The binder covers a surface of a helix-turn-helix domain containing protein that spans helices, strands and the loops between them. This surface mixes nonpolar side chains with charged ones, including several arginines. The binder is a nanobody (VHH), and numbering runs sequentially along each chain rather than following an antibody scheme. All structures and binding outcomes here are computed, not measured.

Target sequence: MSPQAQKLLKYLKKHKKIQPLEALKELGIYRLSARILDLRNDGISITTNRIQVKNRQKEICVVAEYKLEAR

Starting binder: QVQLQESGGGLVQAGGSLRLSCAASGTIFSDGFFGWYRQAPGKERELVASIIPGEPPAYADSVKGRFTISRDNAKNTVYLQMNSLKPEDTAVYYCAVEQVVDDDGGGYEIYWGQGTQVTVSS

A model of the two together, with the target as the first chain:
Amino acid sequence: MSPQAQKLLKYLKKHKKIQPLEALKELGIYRLSARILDLRNDGISITTNRIQVKNRQKEICVVAEYKLEAR
Amino acid sequence: QVQLQESGGGLVQAGGSLRLSCAASGTIFSDGFFGWYRQAPGKERELVASIIPGEPPAYADSVKGRFTISRDNAKNTVYLQMNSLKPEDTAVYYCAVEQVVDDDGGGYEIYWGQGTQVTVSS
């Protein structure tokens, strides 16, 4: 498991969910979907929701929110 | 800066087909969203189809089974195949791309194409 994937798993165990901006700011992960795939390939149960967020210009953006599932 | 170029719109008879293309250039794409929106006169812009990497495409109920979104990563291009077109599909179609940027504490940025007119006659 790569260092970035290990950081992501630790973050998800503590916080349960993550969005791309949090991954960049907290973990330095620019390609979150690739790291999520790495965790899923290691048997970690993660679900994806599409959510709306506002950016700094108050524009609506649609982003993936990944949630760690029990077991 | 990301630039988007839509093409493939036009006038078509009901029941016909069109394929829209959206070529993206500029900054390398982050782990972001590609979407096709449409806006008919007097209506709000609506999301009709979208792709998030690693996930199945999503569609508005009004276009399911008739529209197909696809992506060619080698060409940095997203397509919208529109089949069984109806007059109700008449709108300006916009592509959009979102990416996360690492400036001033980071943020989400959304970029829009200029739009392409689709007109479906009965």

At the outset, binder CDR1 meets target Arg31 to Ser33 and Val62. CDR2 lies along target Arg50, with binder Glu55 forming a salt bridge to target Arg40. CDR3 reaches from target Leu21 to Arg56 and Cys61. Each step mutates the running best, initially the starting binder.

Problem: Do E55V, Y108W and E109R together affect how the binder binds the target?

Solution: They seem to: predicted binding weakens sharply, and no reliable complex emerges. Valine cannot reproduce binder Glu55's salt bridge to target Arg40 or hydrogen bond to Thr48. Arginine replaces binder Glu109's attraction to target Arg56 with a like charge, and tryptophan enlarges binder Tyr108, nestled among target Leu21, Val53 and Val63. Any of these could be responsible.

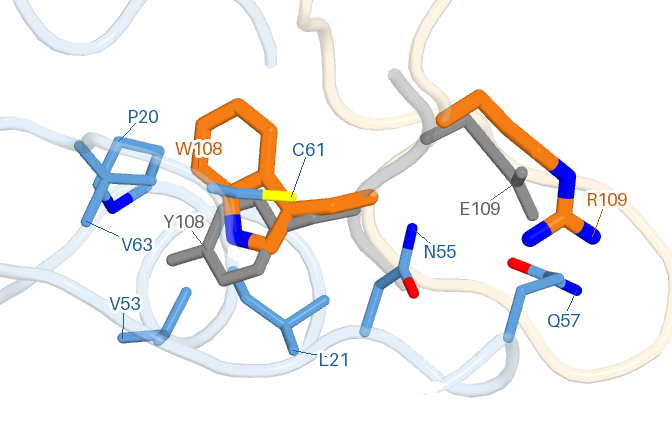
Y108W and E109R near target Leu21, Val53, Asn55 and Val63, with old side chains gray, new ones orange and target residues blue. Throughout, dashed lines are the polar contacts of just the one model drawn; the text counts only contacts that most of the models share.

Problem: Classify the G106L, G107Y variant as affinity-enhancing, affinity-reducing or neutral.

Solution: Affinity-enhancing, by prediction, so it becomes the running best. Both CDR3 glycines only grazed the target. Now binder Leu106 rests against target Leu24 and Lys25, and binder Tyr107 against target Arg56. Binder Tyr108 also gains a hydrogen bond to target Gln19. The newly covered surface plausibly outweighs the losses, which include binder Glu109's salt bridge.

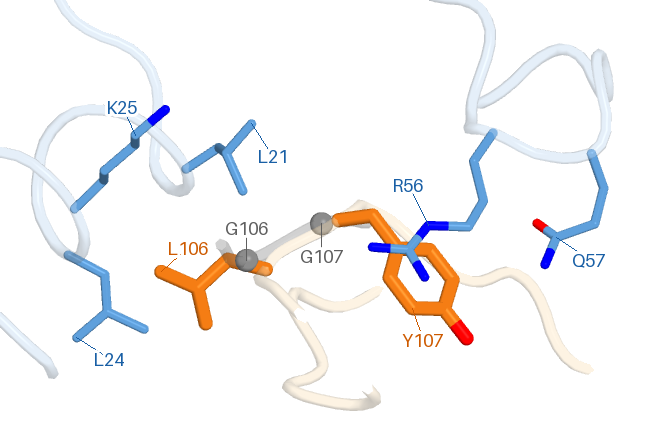
G106L and G107Y beside target Leu24, Lys25 and Arg56.

Problem: Should the P53K, E98K, E109P variant be considered a downgrade from the running best?

Solution: Yes, a large predicted downgrade, with no trustworthy binding arrangement. Binder Pro53 had skimmed target Ser33, binder Glu98 had touched target Cys61 and bonded to Val62's backbone, and binder Glu109 had sat near target Glu59. Lysines may suit this arginine-bearing surface poorly, or proline may distort CDR3.

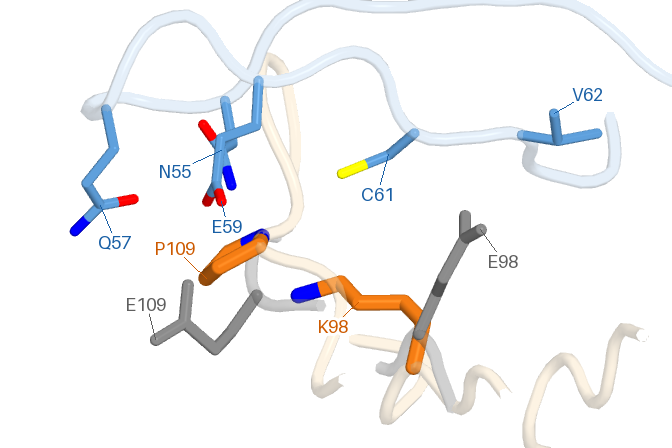
E98K and E109P laid onto the earlier design's pose, near target Glu59, Cys61 and Val62.

Problem: Suppose F29A, I52V and P53Q were introduced. What would happen to binding?

Solution: It would probably weaken greatly, and the modelled binder finds no dependable position. The first two mutations trim nonpolar side chains: binder Phe29 leaned on target Tyr30, and binder Ile52 on target Arg50 and Ala64. The third removes a proline that may shape CDR2. Their effects cannot be separated.

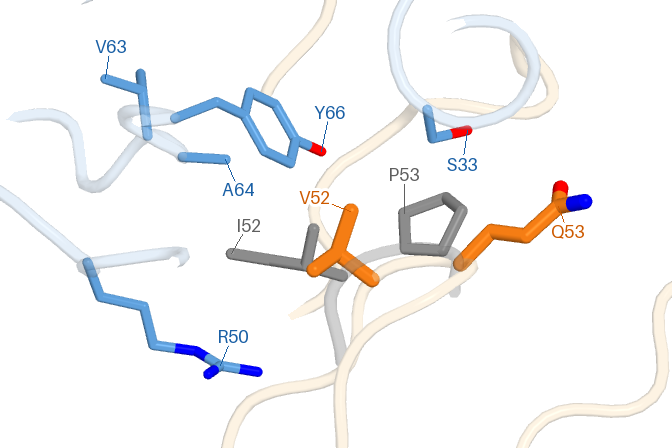
I52V and P53Q laid onto the earlier design's pose, near target Ser33, Arg50 and Ala64.

Problem: Relative to the running best, would G105P be expected to raise or lower binding?

Solution: Lower it, most likely. Binder Gly105 made a backbone hydrogen bond to target Arg56, whereas proline makes no lasting contact. Binder Asp103 and Asp104 lose their backbone bonds to that arginine too. Proline restricts backbone angles, so it probably prevents this CDR3 turn from curling around the arginine.

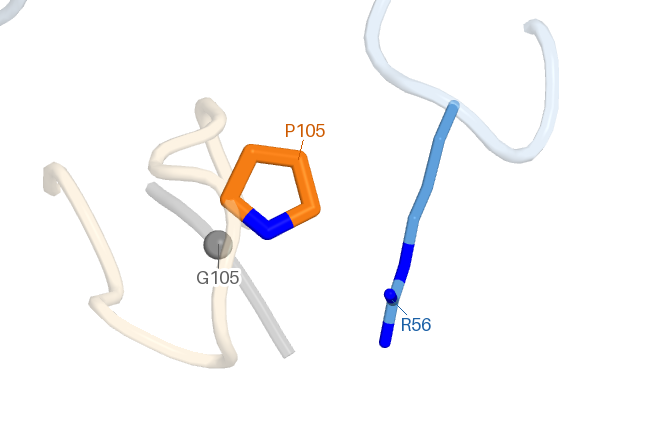
G105P beside target Arg56.

Problem: What verdict would you give P53H with Y107K?

Solution: Unfavourable; predicted binding goes down. Binder His53 meets target Ser33 more fully than proline did, binder Lys107 still lies against target Arg56, and binder Leu106 gains a backbone bond to it. These contacts do not explain the decline, though placing lysine beside arginine may carry an electrostatic cost.

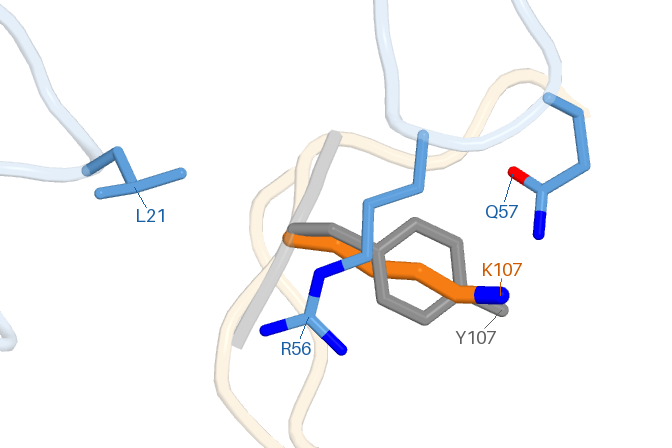
Y107K near target Leu21, Arg56 and Gln57.

Problem: Does E98I affect how the binder binds the target?

Solution: It seems to: predicted binding improves, and the mutation joins the running best. Binder Ile98 keeps glutamate's contact with target Cys61 and Val62 but gives up its hydrogen bond to the Val62 backbone. Burying a charge is costly, so a nonpolar side chain probably suits this patch better. Nearby, hydrogen bonding to target Asn55 passes from binder Tyr108 to Glu109.

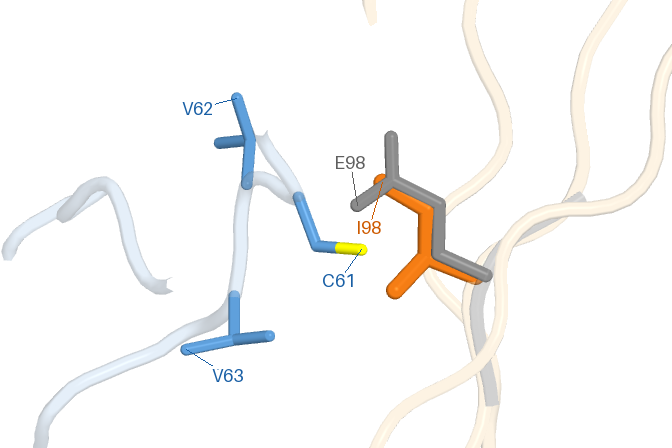
E98I against target Cys61, Val62 and Val63.

Problem: Is the D31Y, F33L variant affinity-enhancing, affinity-reducing or neutral?

Solution: Affinity-reducing in the prediction. In CDR1, binder Asp31 lay against target Arg31 and Ser33 and hydrogen-bonded to the serine, while tyrosine only brushes them. Binder Leu33 preserves phenylalanine's contact with target Val62. The lost polar fit is the likelier cause, although this pair alone cannot establish it.

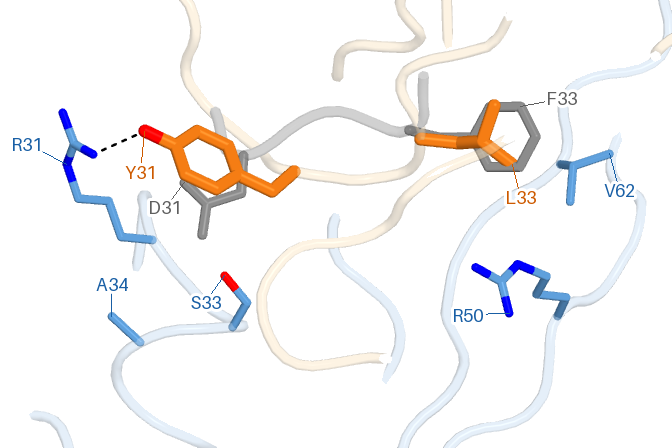
D31Y and F33L near target Arg31, Ser33 and Val62.

Problem: Would G32A, F33L and P56S together be a downgrade from the running best?

Solution: No, a predicted upgrade, and all three are carried forward. Binder Ala32, like glycine, has no persistent target contact. Binder Leu33 still meets target Val62, and binder Ser56 keeps proline's backbone bond to target Arg50. The gains lie elsewhere: binder framework Leu47 reaches target Val62, and the backbones of binder Gly105 and Tyr108 bond to target Arg56 and Asn55, respectively, while Glu109 releases Asn55. The binder may seat itself better, but no single mutation earns the credit. F33L's presence here does point further toward D31Y as the previous step's problem.

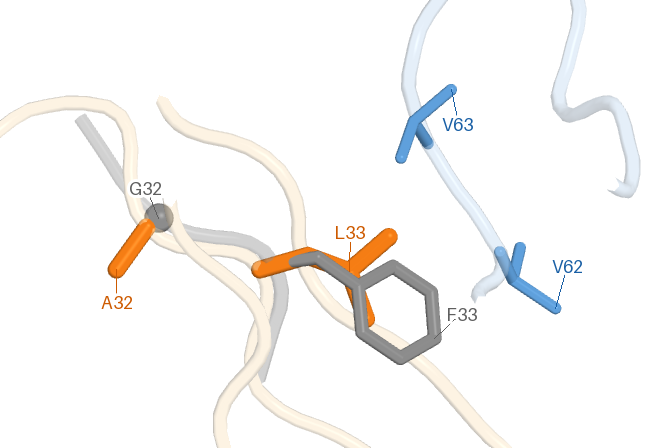
F33L and G32A near target Val62 and Val63.

Problem: What would happen to binding if P53T and Y107T were introduced?

Solution: Probably little change at all, so the running best stands. Binder Thr53 makes fuller contact with target Ser33, while binder Asp31 makes less. Binder Thr107 stays against target Arg56 and adds a hydrogen bond to its backbone. An aromatic ring therefore seems dispensable at binder position 107, at least in this pairing.

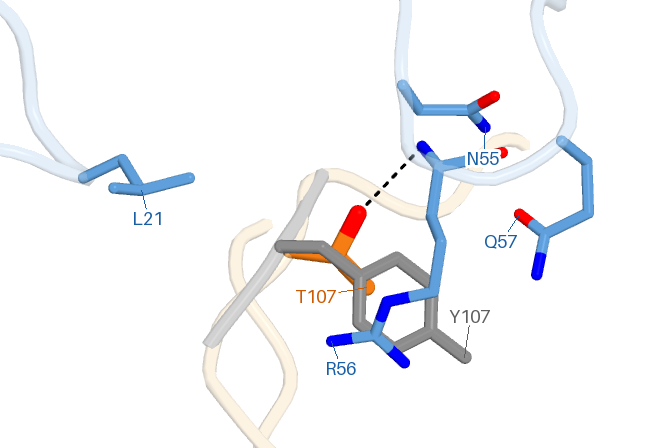
Y107T near target Asn55, Arg56 and Gln57.

Problem: Would I52W be expected to raise or lower binding?

Solution: Lower it, most likely by a wide margin, with no credible complex modelled. Binder Ile52 fits against target Arg50 and Ala64, and tryptophan's broad, rigid rings probably cannot be accommodated there. Since the earlier valine variant also fared badly, albeit with other mutations, this CDR2 site may be particular about size.

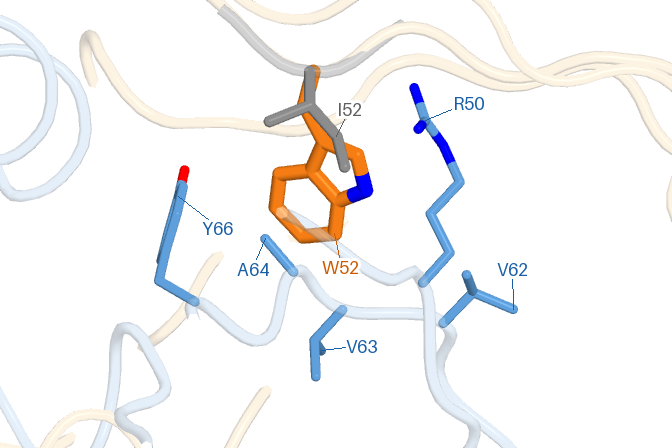
I52W laid onto the earlier design's pose, near target Arg50, Ala64 and Tyr66.

Problem: What verdict would you give D31F, L33I and L106M together?

Solution: Unfavourable; computed binding goes down. Binder Asp31 hydrogen-bonded to target Ser33 and the backbone of Leu32 and Ser33. Phenylalanine cannot, and it touches target Tyr30 instead. Binder residue 33 shifts from target Val62 to Val63, while binder Met106 keeps leucine's contacts with target Leu24 and Lys25. As with D31Y, losing the small polar anchor is a plausible cause, though not an isolated one.

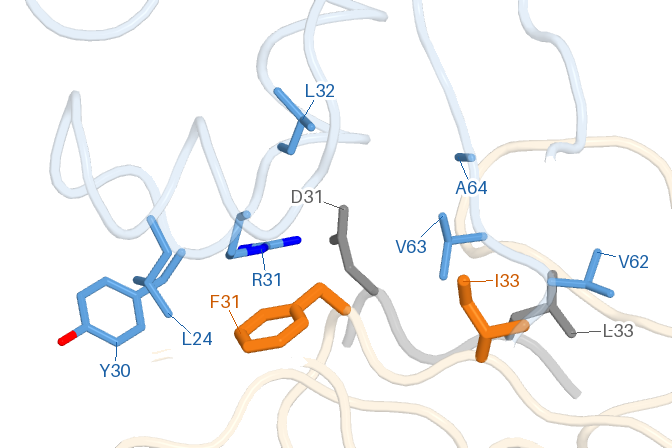
D31F and L33I near target Tyr30, Leu32, Val62 and Val63.

Problem: Does I110S affect binding to the target?

Solution: It seems to: predicted binding weakens greatly. Binder Ile110 lay against target Glu59 and Cys61, whereas serine hydrogen-bonds to target Asn55 and Glu59. Binder Ile98 also loses target Val62, and binder Asp104 and Gly105 lose their backbone bonds to target Arg56. Isoleucine's nonpolar bulk apparently braces CDR3 in a way the new hydrogen bonds cannot.

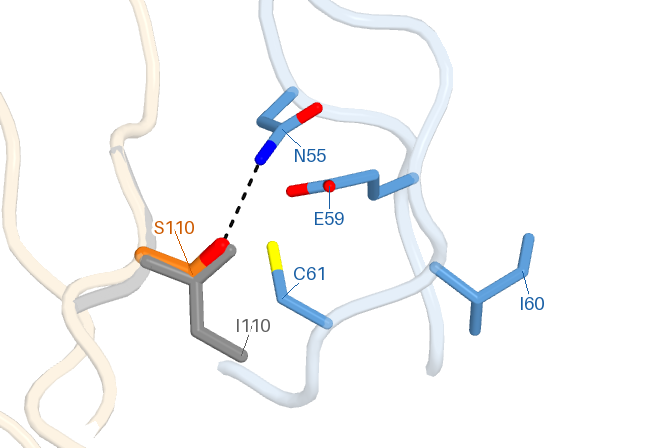
I110S near target Asn55, Glu59 and Cys61.

Problem: Classify the S30L, P57T, A58L variant as affinity-enhancing, affinity-reducing or neutral.

Solution: Affinity-reducing, as modelled. Binder Leu30 makes firmer contact with target Arg31 than serine did. Binder Thr57 remains at the fringe of target Arg50, and binder Leu58 touches it as alanine did. However, binder Asp31 loses its close fit to target Leu32, and binder Leu33 slides from target Val62 to Val63. The added bulk may nudge CDR1 out of place.

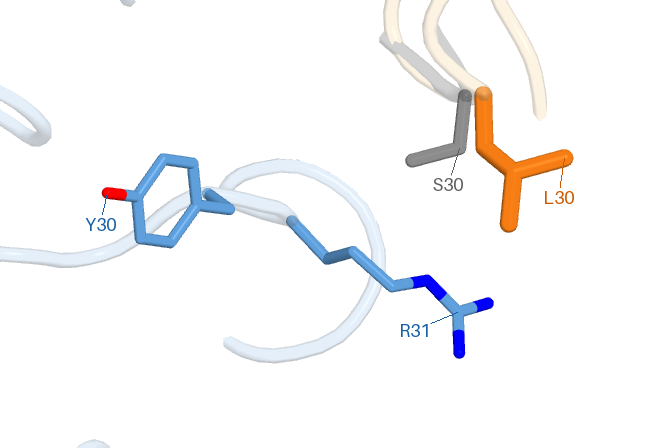
S30L beside target Tyr30 and Arg31.

Problem: Should the S56H, V100Y, L106F variant be considered a downgrade?

Solution: Yes, a steep predicted downgrade, leaving the binder's placement uncertain. Binder Ser56 bonded to target Arg50 through its backbone, binder Val100 met target Pro20 and Leu21, and binder Leu106 met target Leu24 and Lys25. All three become rings. Those at 100 and 106 might crowd the same target helix, but that remains conjecture.

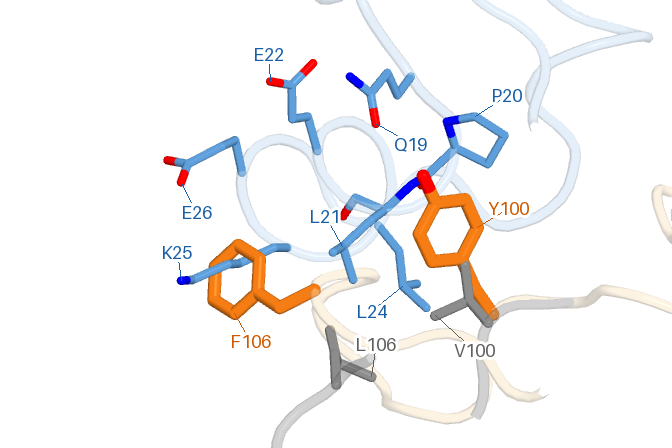
V100Y and L106F laid onto the earlier design's pose, near target Pro20, Leu21, Leu24 and Lys25.

Problem: Suppose I98M were introduced. What would happen to binding?

Solution: It would probably weaken. Binder Met98 touches target Cys61 and Val62 just as isoleucine did. Yet binder Tyr108 loses contact with target Cys61 and its backbone bond to Asn55, and binder Gly105 lets go of target Arg56. Being nonpolar is evidently not enough: branched isoleucine may hold CDR3 in shape better than flexible methionine.

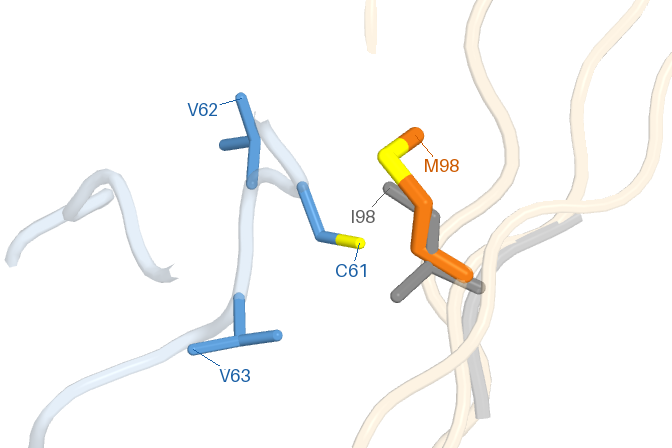
I98M against target Cys61, Val62 and Val63.

Problem: Would D104P, Y108W and E109D together be expected to raise or lower binding?

Solution: Lower it substantially, most likely. Binder Pro104 retains the backbone bond to target Arg56, though neighbouring Gly105 loses its own. Binder Asp109 bonds to target Asn55 but, like glutamate, sits near negatively charged target Glu59. Binder Trp108 keeps much of tyrosine's nonpolar contact while forfeiting its hydrogen bonds to target Gln19, Leu21 and Asn55. That loss is a reasonable suspect, although Y108W is never tested alone.

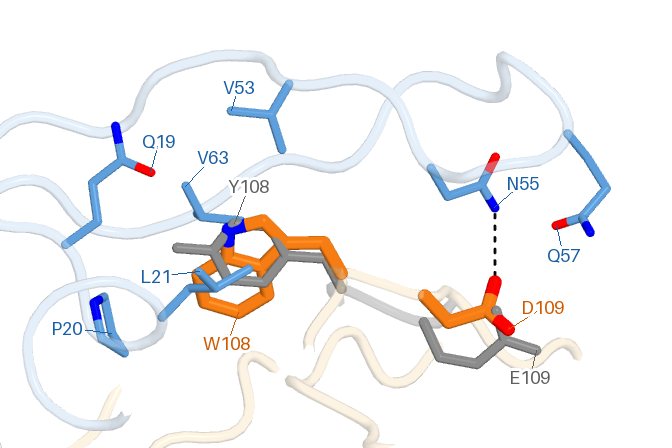
Y108W and E109D near target Gln19, Leu21, Val53 and Asn55.

Problem: What verdict would you give S30K?

Solution: Neutral; predicted binding is flat, and the running best is unchanged. Binder Ser30 skimmed target Tyr30 and Arg31, while lysine lies along Arg31. This position is probably peripheral enough that neither the extra contact nor the like charge matters much.

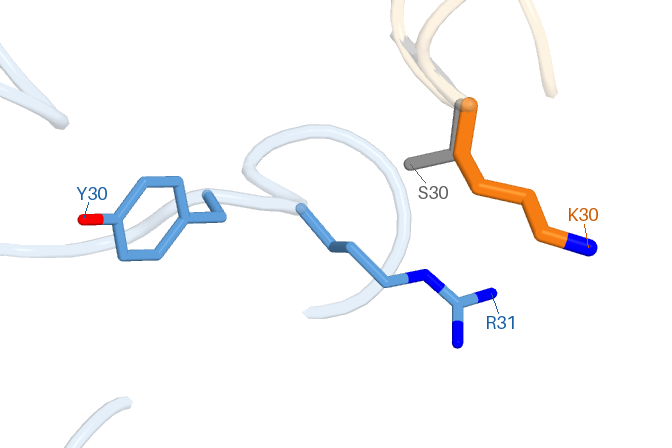
S30K beside target Tyr30 and Arg31.

The best design overall carries G32A, F33L, P56S, E98I, G106L and G107Y. It is predicted to bind far better than the starting binder, with a confidently modelled interface.

Final binder: QVQLQESGGGLVQAGGSLRLSCAASGTIFSDALFGWYRQAPGKERELVASIIPGESPAYADSVKGRFTISRDNAKNTVYLQMNSLKPEDTAVYYCAVIQVVDDDGLYYEIYWGQGTQVTVSS

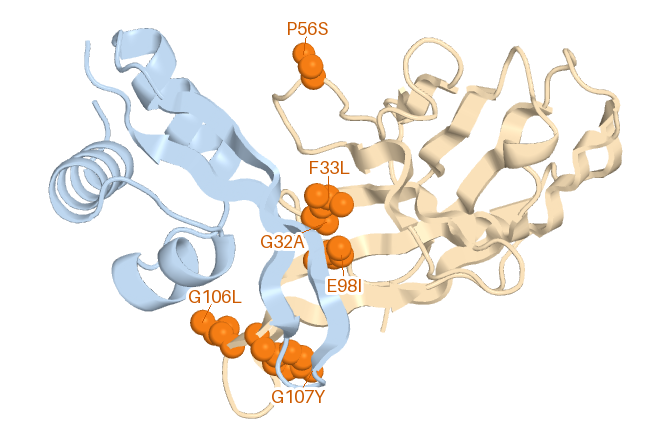
The whole final complex, with the target pale blue, the binder pale orange and side chains that differ from the start shown as orange spheres.

For this target, the predictions favor well-fitted nonpolar side chains combined with specific polar anchors. The clearest preferences are for isoleucine at binder positions 98 and 110, over the target strand around Cys61, and at 52, against target Arg50 and Ala64. Flexible glycine at binder 105 appears to help CDR3's backbone engage target Arg56.

Evidence from combined mutations also favors binder Asp31 bonding to target Leu32 and Ser33, and binder Tyr108 supplying both a ring and a hydroxyl near target Leu21. Binder Leu33 covers target Val62, Val100 and Leu106 cover the helix from target Pro20 to Lys25, and Glu55 pairs with target Arg40. Binder 107 accepts tyrosine or threonine, and 30 tolerates lysine.

The predictions argue against tryptophan at binder 52, methionine at 98, proline at 105 and serine at 110, and less directly against aromatic residues at 31. They favor keeping the loops seated over adding a contact that displaces its neighbours.